Designing a nanobody against ribosomal protein bS6

The target was bS6, a protein of the small subunit of the bacterial ribosome.

Target sequence: MPLYEHVMIARQDLSNTQAEGLIEHFGTVLSDNGGKLVDHEYWGVKTMAYKINKNRKGHYAFLRSDAPAPAVHEMERLMRLHDDVMRVLTIKVDEHAELPSVQMQKREERGDRRERR

Starting nanobody: QVQLQESGGGLVQAGGSLRLSCAASGGITILFVMAWFRQAPGKAREFAAGIDALEEDTDYEDSVKGRFTISRDNAKNTMYLQMNSLKPEDTAVYYCAAINRLNAPIRGPESEYNYWGKGTQVTVSS

Here is the predicted structure of the unmutated complex.
């Protein structure tokens, strides 16, 4: 089946546990539609380089899938409708690289760490 | 490990159009910024156009604004540069470049770009 990588950005108001729960939820959406969430990384709350709906931070999650295109499309559709999901990016890839990703190697986030809550 | 492959270059008369493509393969990482640089004969390589993956934000060098359009197809992991109203001064080797780090500026120095293609020649005859 085709391989994909995804980034999901969730609103900053969520707890880390709630954000990680979204990953599990969408993994279930993939499996219900004939796909598989191969693995994932929770990248934590990051200060965004670009504003999304006036938010400066979001929960970044990285997902890797092995799934037919219809399963990925359904997951993306549900992500875009979800109240807590601000952005989704999907890239088709030839292979999944080793984890941890380069994003997990960066030092502790600096600068503005305030969360609106 | 990420490999960038340009295509679509060639010879065209002034006023013509070309569409460049840059396919990314290797699958290791999401490319959060992709850009086209160009190097005219005897000149330094310079930024031409760039695009961000998450917000689809774009930036253009002033000399190409209104004539060039950058776009990205994330499902194919491919970036495009539509070049219209080409001029002889657009003659250059065009390079695809990409950044795999979050929070990188679209228009930054070459040192910010992690991956580079080998370039494709665009020649615009008068």
């Amino acid at each position: 089946m085709p391989l994909y990588e995804h980034v999901m950005i969730a609103r900053q108001d969520l707890s880390n546990t709630q954000a990680e729960g979204l990953i599990e939820h969408f993994g279930t959406v993939l499996s219900d539609n004939g796909g598989k969430l191969v693995d994932h990384e929770y990248w934590g709350v990051k200060t965004m380089a670009y504003k999304i709906n006036k938010n400066r931070k979001g929960h970044y999650a990285f997902l890797r899938s092995d799934a037919p295109a219809p399963a990925v499309h359904e997951m993306e559709r549900l992500m875009r409708l979800h109240d807590d999901v601000m952005r989704v990016l999907t890239i088709k890839v030839d292979e999944h690289a080793e984890l941890p990703s380069v994003q997990m190697q960066k030092r502790e986030e600096r600068g503005d760490r305030r969360e609106r809550r | 490990q990420v490999q960038l492959q340009e295509s679509g270059g060639g010879l065209v008369q002034a006023g013509g159009s070309l569409r460049l493509s840059c396919a990314a393969s290797g699958g290791i990482t999401i490319l959060f910024v992709m850009a086209w640089f160009r190097q005219a004969p005897g000149k330094a390589r310079e930024f031409a156009a760039g695009i961000d993956a998450l917000e689809e934000d774009t930036d253009y060098e002033d000399s190409v604004k209104g004539r060039f359009t950058i776009s990205r197809d994330n499902a194919k992991n491919t970036m495009y540069l539509q070049m219209n109203s080409l001029k002889p001064e657009d003659t250059a080797v065009y390079y695809c470049a990409a950044i795999n780090r979050l929070n990188a500026p679209i228009r930054g120095p070459e040192s910010e770009y992690n991956y580079w293609g080998k370039g494709t020649q665009v020649t615009v005859s008068s």

Every structure and effect described here was predicted by a model, and none was measured at the bench. Numbering runs sequentially along each chain and follows no antibody scheme. Residues belong to the nanobody unless marked as the target's.

The starting design sat against the target's beta strands. In CDR1, Ile30 lay across target Glu5, Val7, Phe62, Leu89 and Ile91, while Phe32 met target Val7 and Trp43. In CDR2, Leu54 covered target Ile9 and Leu89, and Glu55 reached target Tyr50 and Arg87. In CDR3, Leu102 rested on target Trp43, Tyr60 and Gln103, and Asn103 hydrogen-bonded to the backbone of target Thr47.

1. The first variant combined Gly27 to Ser, Ala53 to Phe and Arg101 to Thr. Ala53 had rested on target Leu89, while the other two only grazed the surface. Predicted affinity was essentially unchanged. Ser27 hydrogen-bonded to target Glu95 and Thr101 to target Lys106, and Phe53 kept the alanine's partner. Such hydrogen bonds may gain little because they replace bonds to water.

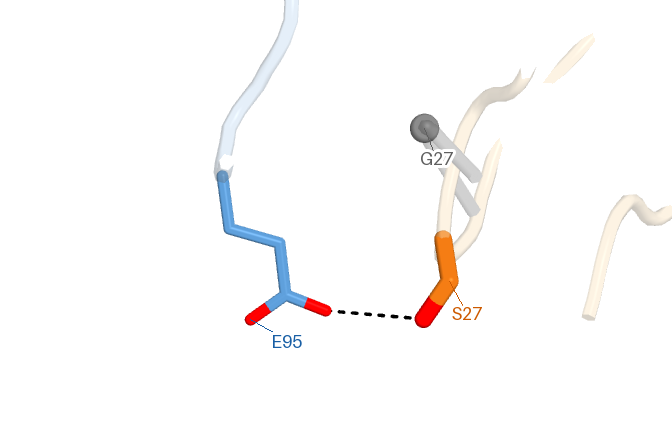
Gly27 to Ser beside target Glu95, with the old side chain in gray, the new one in orange and the target in blue. In every panel, a dashed line is a polar contact in that particular model; only those that persist from model to model count as bonds in the text.

2. Gly26 to Asn and Thr29 to His, again made on the starting design, altered residues that brushed target Asp94 and Glu95, and target Glu5, respectively. The calculation showed no real preference. The pose shifted, but both new side chains remained peripheral, which probably explains the indifference.

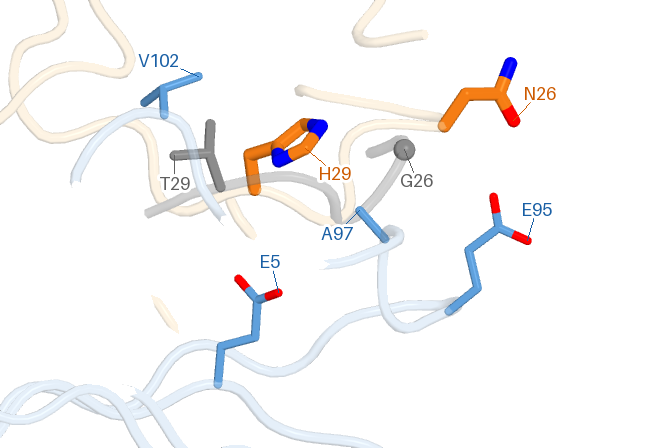
Thr29 to His and Gly26 to Asn, with target Glu5, Glu95, Ala97 and Val102.

3. Gly26 to Glu, Ile28 to Leu and Ile30 to Val came together. Of the original residues, only Ile30 had been firmly seated on the target's strands. Predicted affinity fell sharply. The model could not place this variant reliably, so its contacts offered no explanation, though shortening Ile30 was a plausible cause.

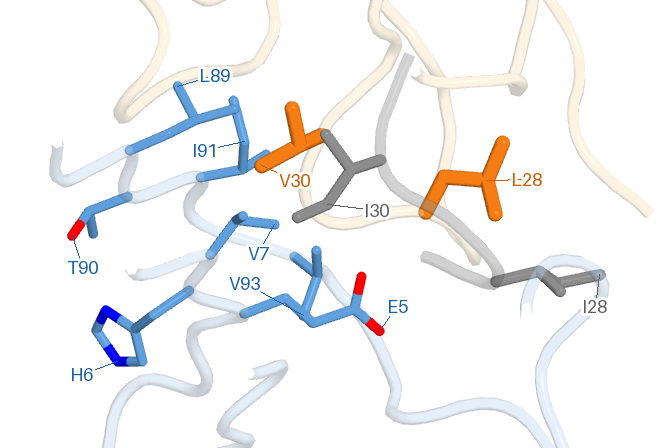
Ile30 to Val and Ile28 to Leu, overlaid on the earlier pose near target Glu5, Val7, Leu89 and Ile91.

4. Ile28 to Phe was paired with Asn100 to Tyr. Ile28 had skimmed target Glu5, Glu95 and Ala97, and Asn100 had made a backbone hydrogen bond with target Gln103. The modelled interface improved, and this variant became the current lead. Phe28 settled against target Val93, while Tyr100 kept the backbone bond and added contact with target Val102. Either ring, or both, may have helped by covering nonpolar surface.

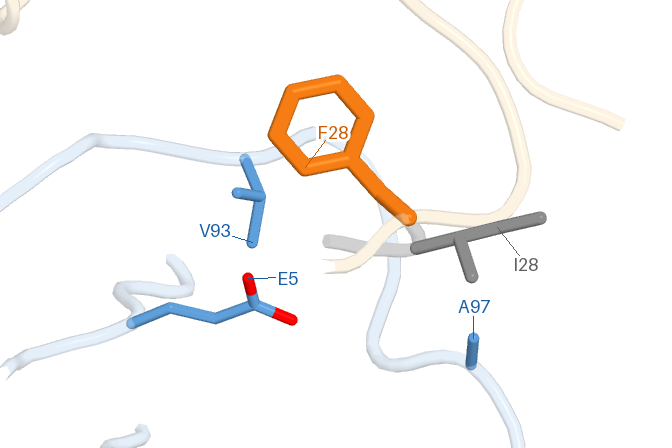
Ile28 to Phe, with target Glu5, Val93 and Ala97.

5. The next mutations were Asp57 to Ser, Ala104 to Ser and Ile106 to Ala. The first two sites had lightly touched target Lys51 and Tyr50, respectively, and Ile106 had held target Tyr50 through packing and a backbone hydrogen bond. Expected affinity stayed about level, so the lead was kept. Ala106 retained only the bond, while Ser57 now met the same tyrosine, perhaps balancing the loss.

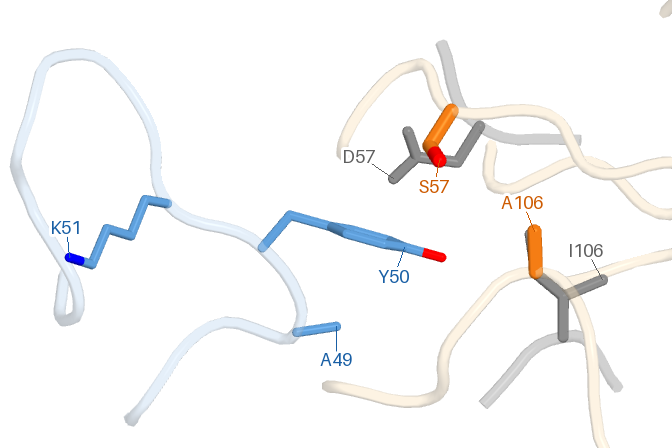
Asp57 to Ser and Ile106 to Ala, beside target Ala49, Tyr50 and Lys51.

6. Phe32 to Ile and Asn103 to Met replaced the ring on target Val7 and Trp43 and the amide bonded to target Thr47. The pair was predicted to destabilize the complex. Ile32 made only glancing contact with target Val7 and Leu89, and Met103 lay against target Thr47 without the hydrogen bond. Losing either the aromatic packing or that bond could have been responsible.

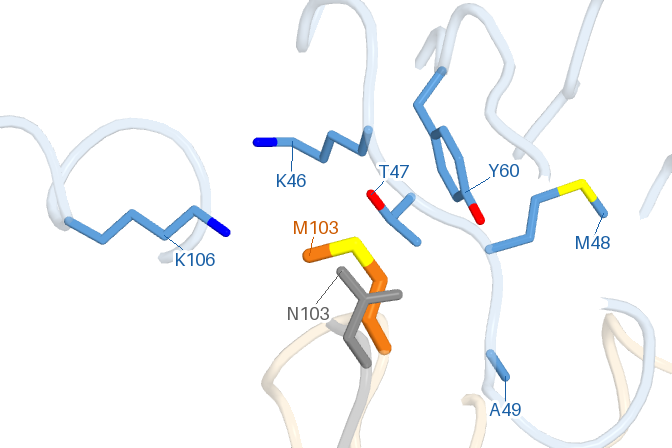
Asn103 to Met, among target Lys46, Thr47, Met48 and Tyr60.

7. This variant carried Gly27 to Pro, Leu31 to Arg and Glu55 to Met. In the current lead, Gly27 had a backbone hydrogen bond with target Glu95, and the other two had no lasting contact. Predicted affinity rose, and all three mutations were carried forward. Met55 nestled among target Met48, Tyr50 and Ile52 and made a backbone hydrogen bond with that tyrosine, while Pro27 and Arg31 hardly met the target. A flexible, nonpolar side chain in this greasy loop was the likeliest source of the gain, although it was not tested alone.

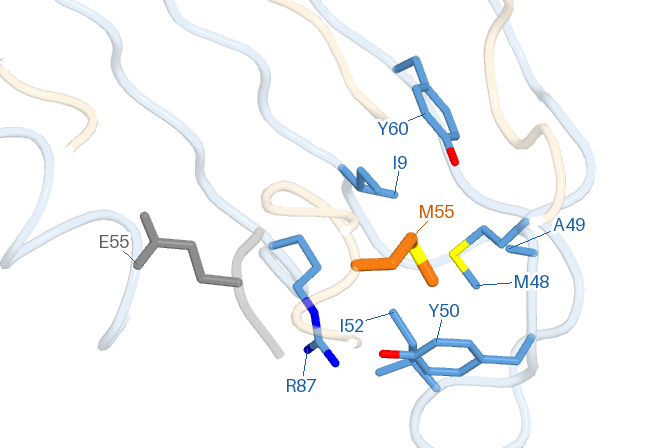
Glu55 to Met near target Met48, Tyr50 and Ile52, with the old binder overlaid on the new pose.

8. Thr29 to Ser and Ile30 to Leu changed neighbors that both made backbone hydrogen bonds with target Glu5. Ile30 had also packed against target Glu5, His6, Val7, Leu89 and Ile91. The calculation strongly disfavored the variant. Both backbone bonds disappeared, and Leu30 lost target His6. Threonine and isoleucine branch next to the backbone, which may have helped hold the loop in shape.

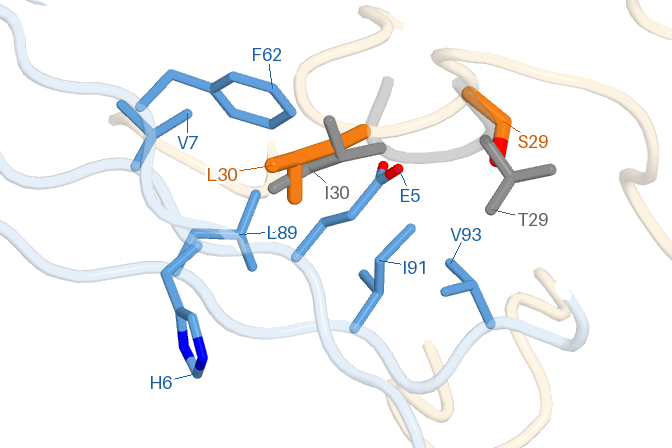
Ile30 to Leu and Thr29 to Ser, with target Glu5, His6, Val7 and Ile91.

9. Glu56 to Pro came with Asn103 to Thr. Glu56 had formed a salt bridge with target Arg87, and Asn103 had touched target Met48 and hydrogen-bonded to target Thr47 and Tyr60. The modelled interface deteriorated badly. In a shifted pose, Pro56 touched target Tyr50 and Arg87 without the charge pairing, and Thr103 found no stable partner. The lost polar links probably contributed.

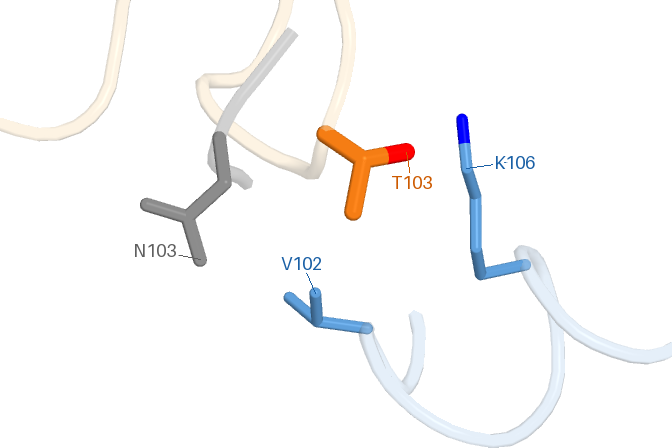
Asn103 to Thr with target Val102 and Lys106, the old binder overlaid on the new pose.

10. Phe32 to Leu and Leu102 to Tyr altered two residues that shared target Trp43. Phe32 had also met target Val7, and Leu102 target Lys46, Tyr60 and Gln103. These mutations were expected to reduce affinity. Tyr102 kept its neighbors and added a hydrogen bond to target Lys46, but Leu32 no longer reached the tryptophan. This again suggested that position 32 needed its ring.

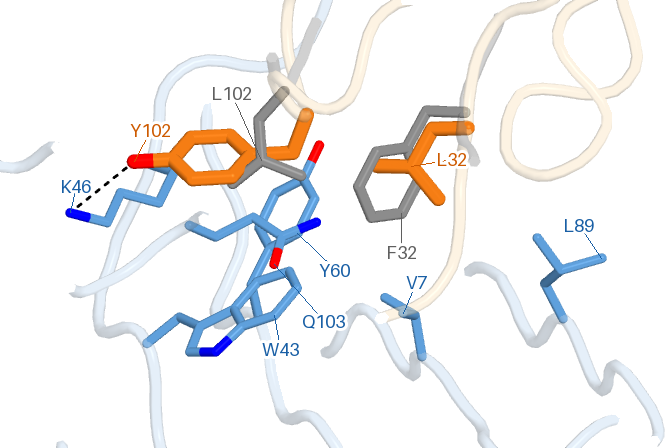
Leu102 to Tyr and Phe32 to Leu, with target Val7, Trp43, Lys46 and Tyr60.

11. Pro27 to Gly was tried alongside Thr29 to Ser and Ile30 to Leu. Pro27 had only brushed target Glu95 and Ala97, whereas the other two had held the strand around target Glu5. Predicted affinity dropped steeply. Gly27 stayed peripheral and Ser29 hydrogen-bonded to target Glu5, but Leu30 sat only loosely on the sheet. A more flexible position 27 evidently did not rescue the pair.

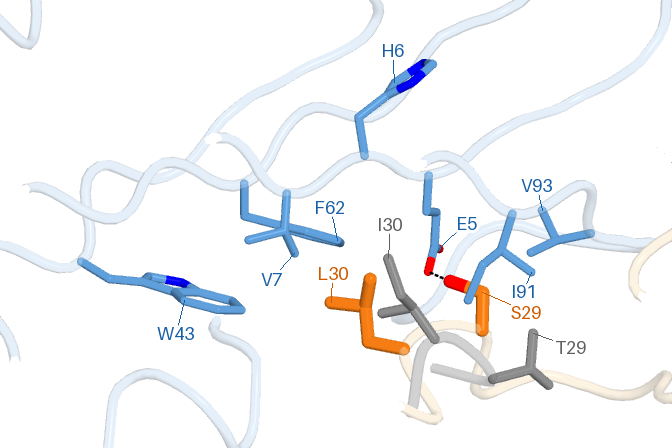
Ile30 to Leu and Thr29 to Ser, near target Glu5, Val7, Phe62 and Ile91.

12. Asp57 to Arg was combined with Ala104 to Val. Asp57 had leaned on target Tyr50, and Ala104 had no consistent partner. The calculation favored this variant, making it the current lead. Arg57 stayed on the tyrosine and Val104 grazed target Ala49. Pro105 and the backbone of Ile106 also engaged target Tyr50, although Met55 lost its backbone bond there. Arginine often suits an aromatic neighbor better than aspartate does, but better seating of CDR3 could equally explain the gain.

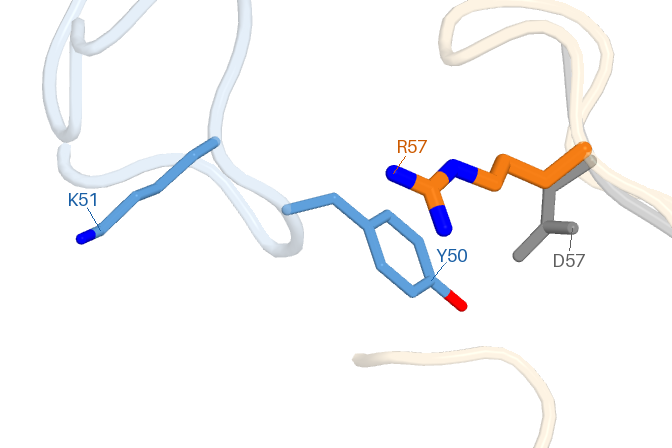
Asp57 to Arg, beside target Tyr50 and Lys51.

13. Pro27 to Gly and Leu54 to Tyr followed. Pro27 had skimmed target Ala97, and Leu54 had covered target Val7, Ile9 and Leu89. The complex was predicted to be greatly destabilized. Gly27 sat much as the proline had, but Tyr54 lost target Ile9, and Ile30 came off target Leu89. The ring may have been the wrong shape for a patch that leucine fitted.

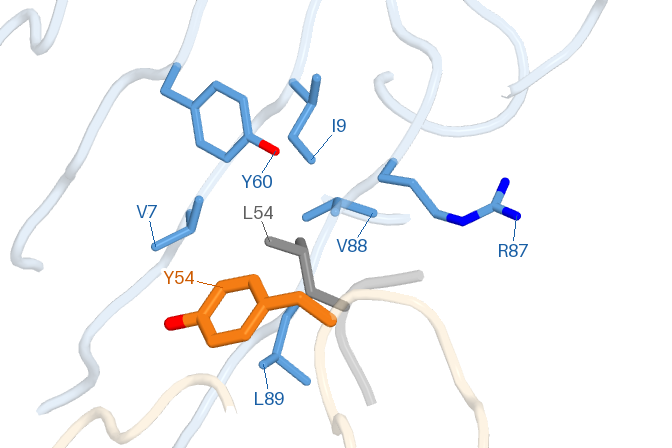
Leu54 to Tyr, with target Val7, Ile9, Arg87 and Leu89.

14. Thr29 to Ser accompanied two reversions, Met55 to Glu and Arg57 to Asp. Thr29 had lightly touched target Glu5, Ile91 and Val93, while Met55 and Arg57 had engaged the loop around target Tyr50. Expected affinity fell a long way. The pose shifted, with Ser29 bonded to target Glu5, Glu55 only skirting the loop and Asp57 on target Ala49. Acidic groups are costly to bury and probably suited this nonpolar loop poorly.

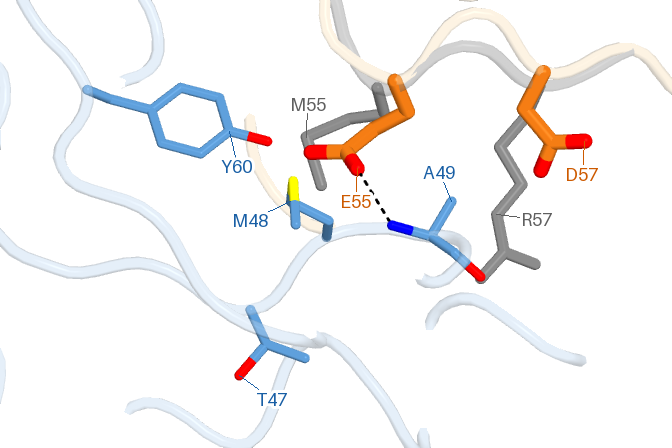
Met55 to Glu and Arg57 to Asp near target Thr47, Met48, Ala49 and Tyr60, with the old binder overlaid on the new pose.

15. Pro27 to Gly, Thr29 to Ser and Leu54 to Ile changed two lightly engaged residues and the leucine on target Val7, Ile9 and Leu89. The modelled interface deteriorated. The nanobody adopted a different pose, with Ile54 against target Val7, Trp43 and Tyr60 and Ser29 hydrogen-bonded to target Glu5. Side-chain shape at position 54 seemed to matter as well as hydrophobicity.

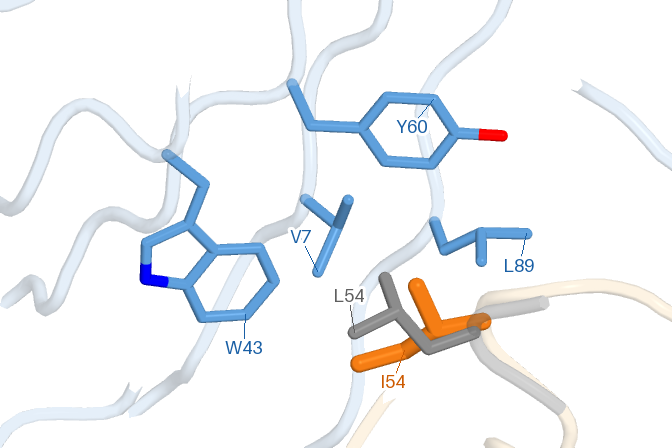
Leu54 to Ile with target Val7, Trp43, Tyr60 and Leu89, the old binder overlaid on the new pose.

16. Phe32 to Met, Leu102 to Glu and Pro105 to Phe each replaced a residue lying on a target ring. Phe32 had met target Trp43, Leu102 target Trp43 and Tyr60, and Pro105 target Tyr50. A large reduction in affinity was predicted. The pose shifted, and neither Met32 nor Phe105 held a lasting contact. Glu102 formed a salt bridge with target Lys46 and touched target Gln103, apparently too little to repay the lost packing.

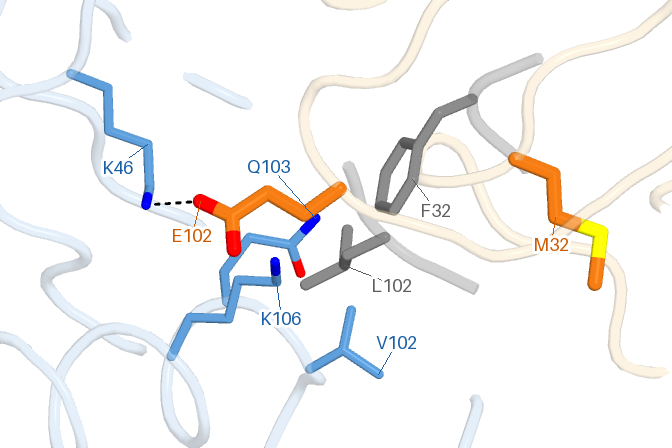
Leu102 to Glu and Phe32 to Met with target Lys46, Val102, Gln103 and Lys106, the old binder overlaid on the new pose.

17. Thr29 to Ser and Leu54 to Ile were made with Pro27 retained. Thr29 had sat lightly near target Glu5, and Leu54 on target Val7, Ile9 and Leu89. This pair was disfavored by the calculation. The pose changed, and both new residues made the same contacts as in variant 15, so that loss had not required removing the proline. The shares of Ser29 and Ile54 remained unresolved.

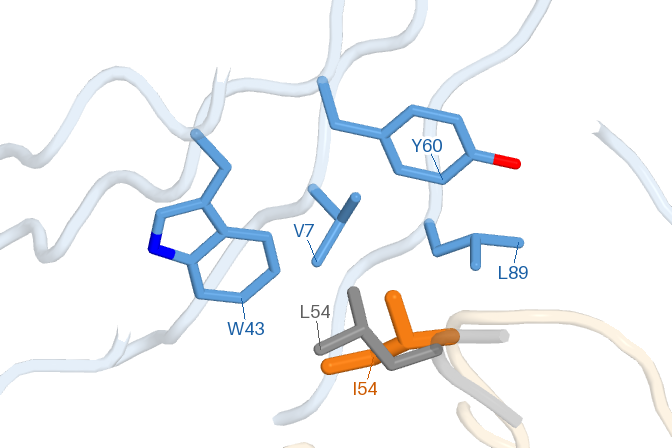
Leu54 to Ile among target Val7, Trp43, Tyr60 and Leu89, with the old binder superimposed on the new pose.

18. Thr29 to Ser and Ile30 to Leu were applied to the current lead, where Thr29 brushed the sheet and Ile30 spanned target Glu5, His6, Val7, Leu89 and Ile91. Predicted affinity fell sharply. Both new residues hydrogen-bonded to target Glu5, Leu30 through the backbone, but the pose shifted and Leu30 lost target His6 and Val7. Poorer packing at position 30 was common to every variant with this pair, making it a likelier cause than lost hydrogen bonds.

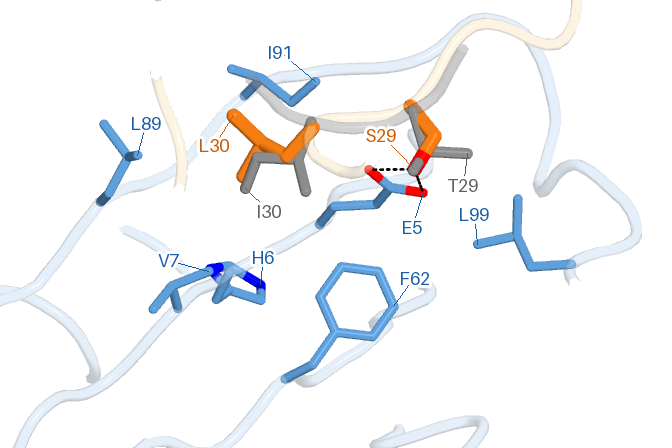
Ile30 to Leu and Thr29 to Ser, with target Glu5, His6, Val7, Leu89 and Ile91.

The best design overall was variant 12, which the calculation favored over the start by a wide margin. It carried Ile28 to Phe and Asn100 to Tyr from variant 4; Gly27 to Pro, Leu31 to Arg and Glu55 to Met from variant 7; and its own Asp57 to Arg and Ala104 to Val. Its interface was predicted with confidence, with Tyr100 now resting on target Arg107.

Final sequence: QVQLQESGGGLVQAGGSLRLSCAASGPFTIRFVMAWFRQAPGKAREFAAGIDALMERTDYEDSVKGRFTISRDNAKNTMYLQMNSLKPEDTAVYYCAAIYRLNVPIRGPESEYNYWGKGTQVTVSS

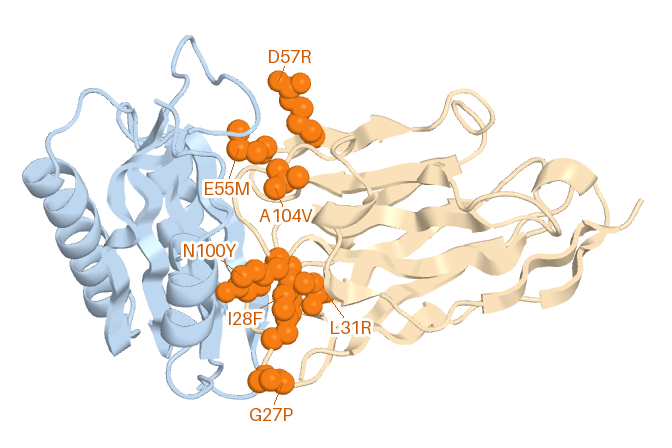
The final complex, with the target in pale blue, the nanobody in pale orange and side chains that differ from the start as orange spheres.

On the target's strands, the predictions favored closely fitted nonpolar side chains: Ile30 across target Val7, Leu89 and Ile91, the Phe32 ring on target Trp43, Leu54 on target Ile9 and Leu89, and Leu102 on target Trp43 and Tyr60. At the loop around target Tyr50, they favored nonpolar Met55, supported by Arg57, Pro105 and the backbone of Ile106. Aromatic residues at 28 and 100 helped as a pair, and the best design kept acidic Glu56 at target Arg87 and Asn103 beside target Thr47.

The calculations argued against reshaping positions 30 and 54, even with an isomer, against removing the ring at 32, and against acidic residues at 55, 57 or 102. Ser29 also appeared only in disfavored variants. Each of these lessons was inferred from mutations made in groups, but one pattern recurred: a new hydrogen bond or salt bridge did not make up, in predicted affinity, for disturbed packing at the center of the interface.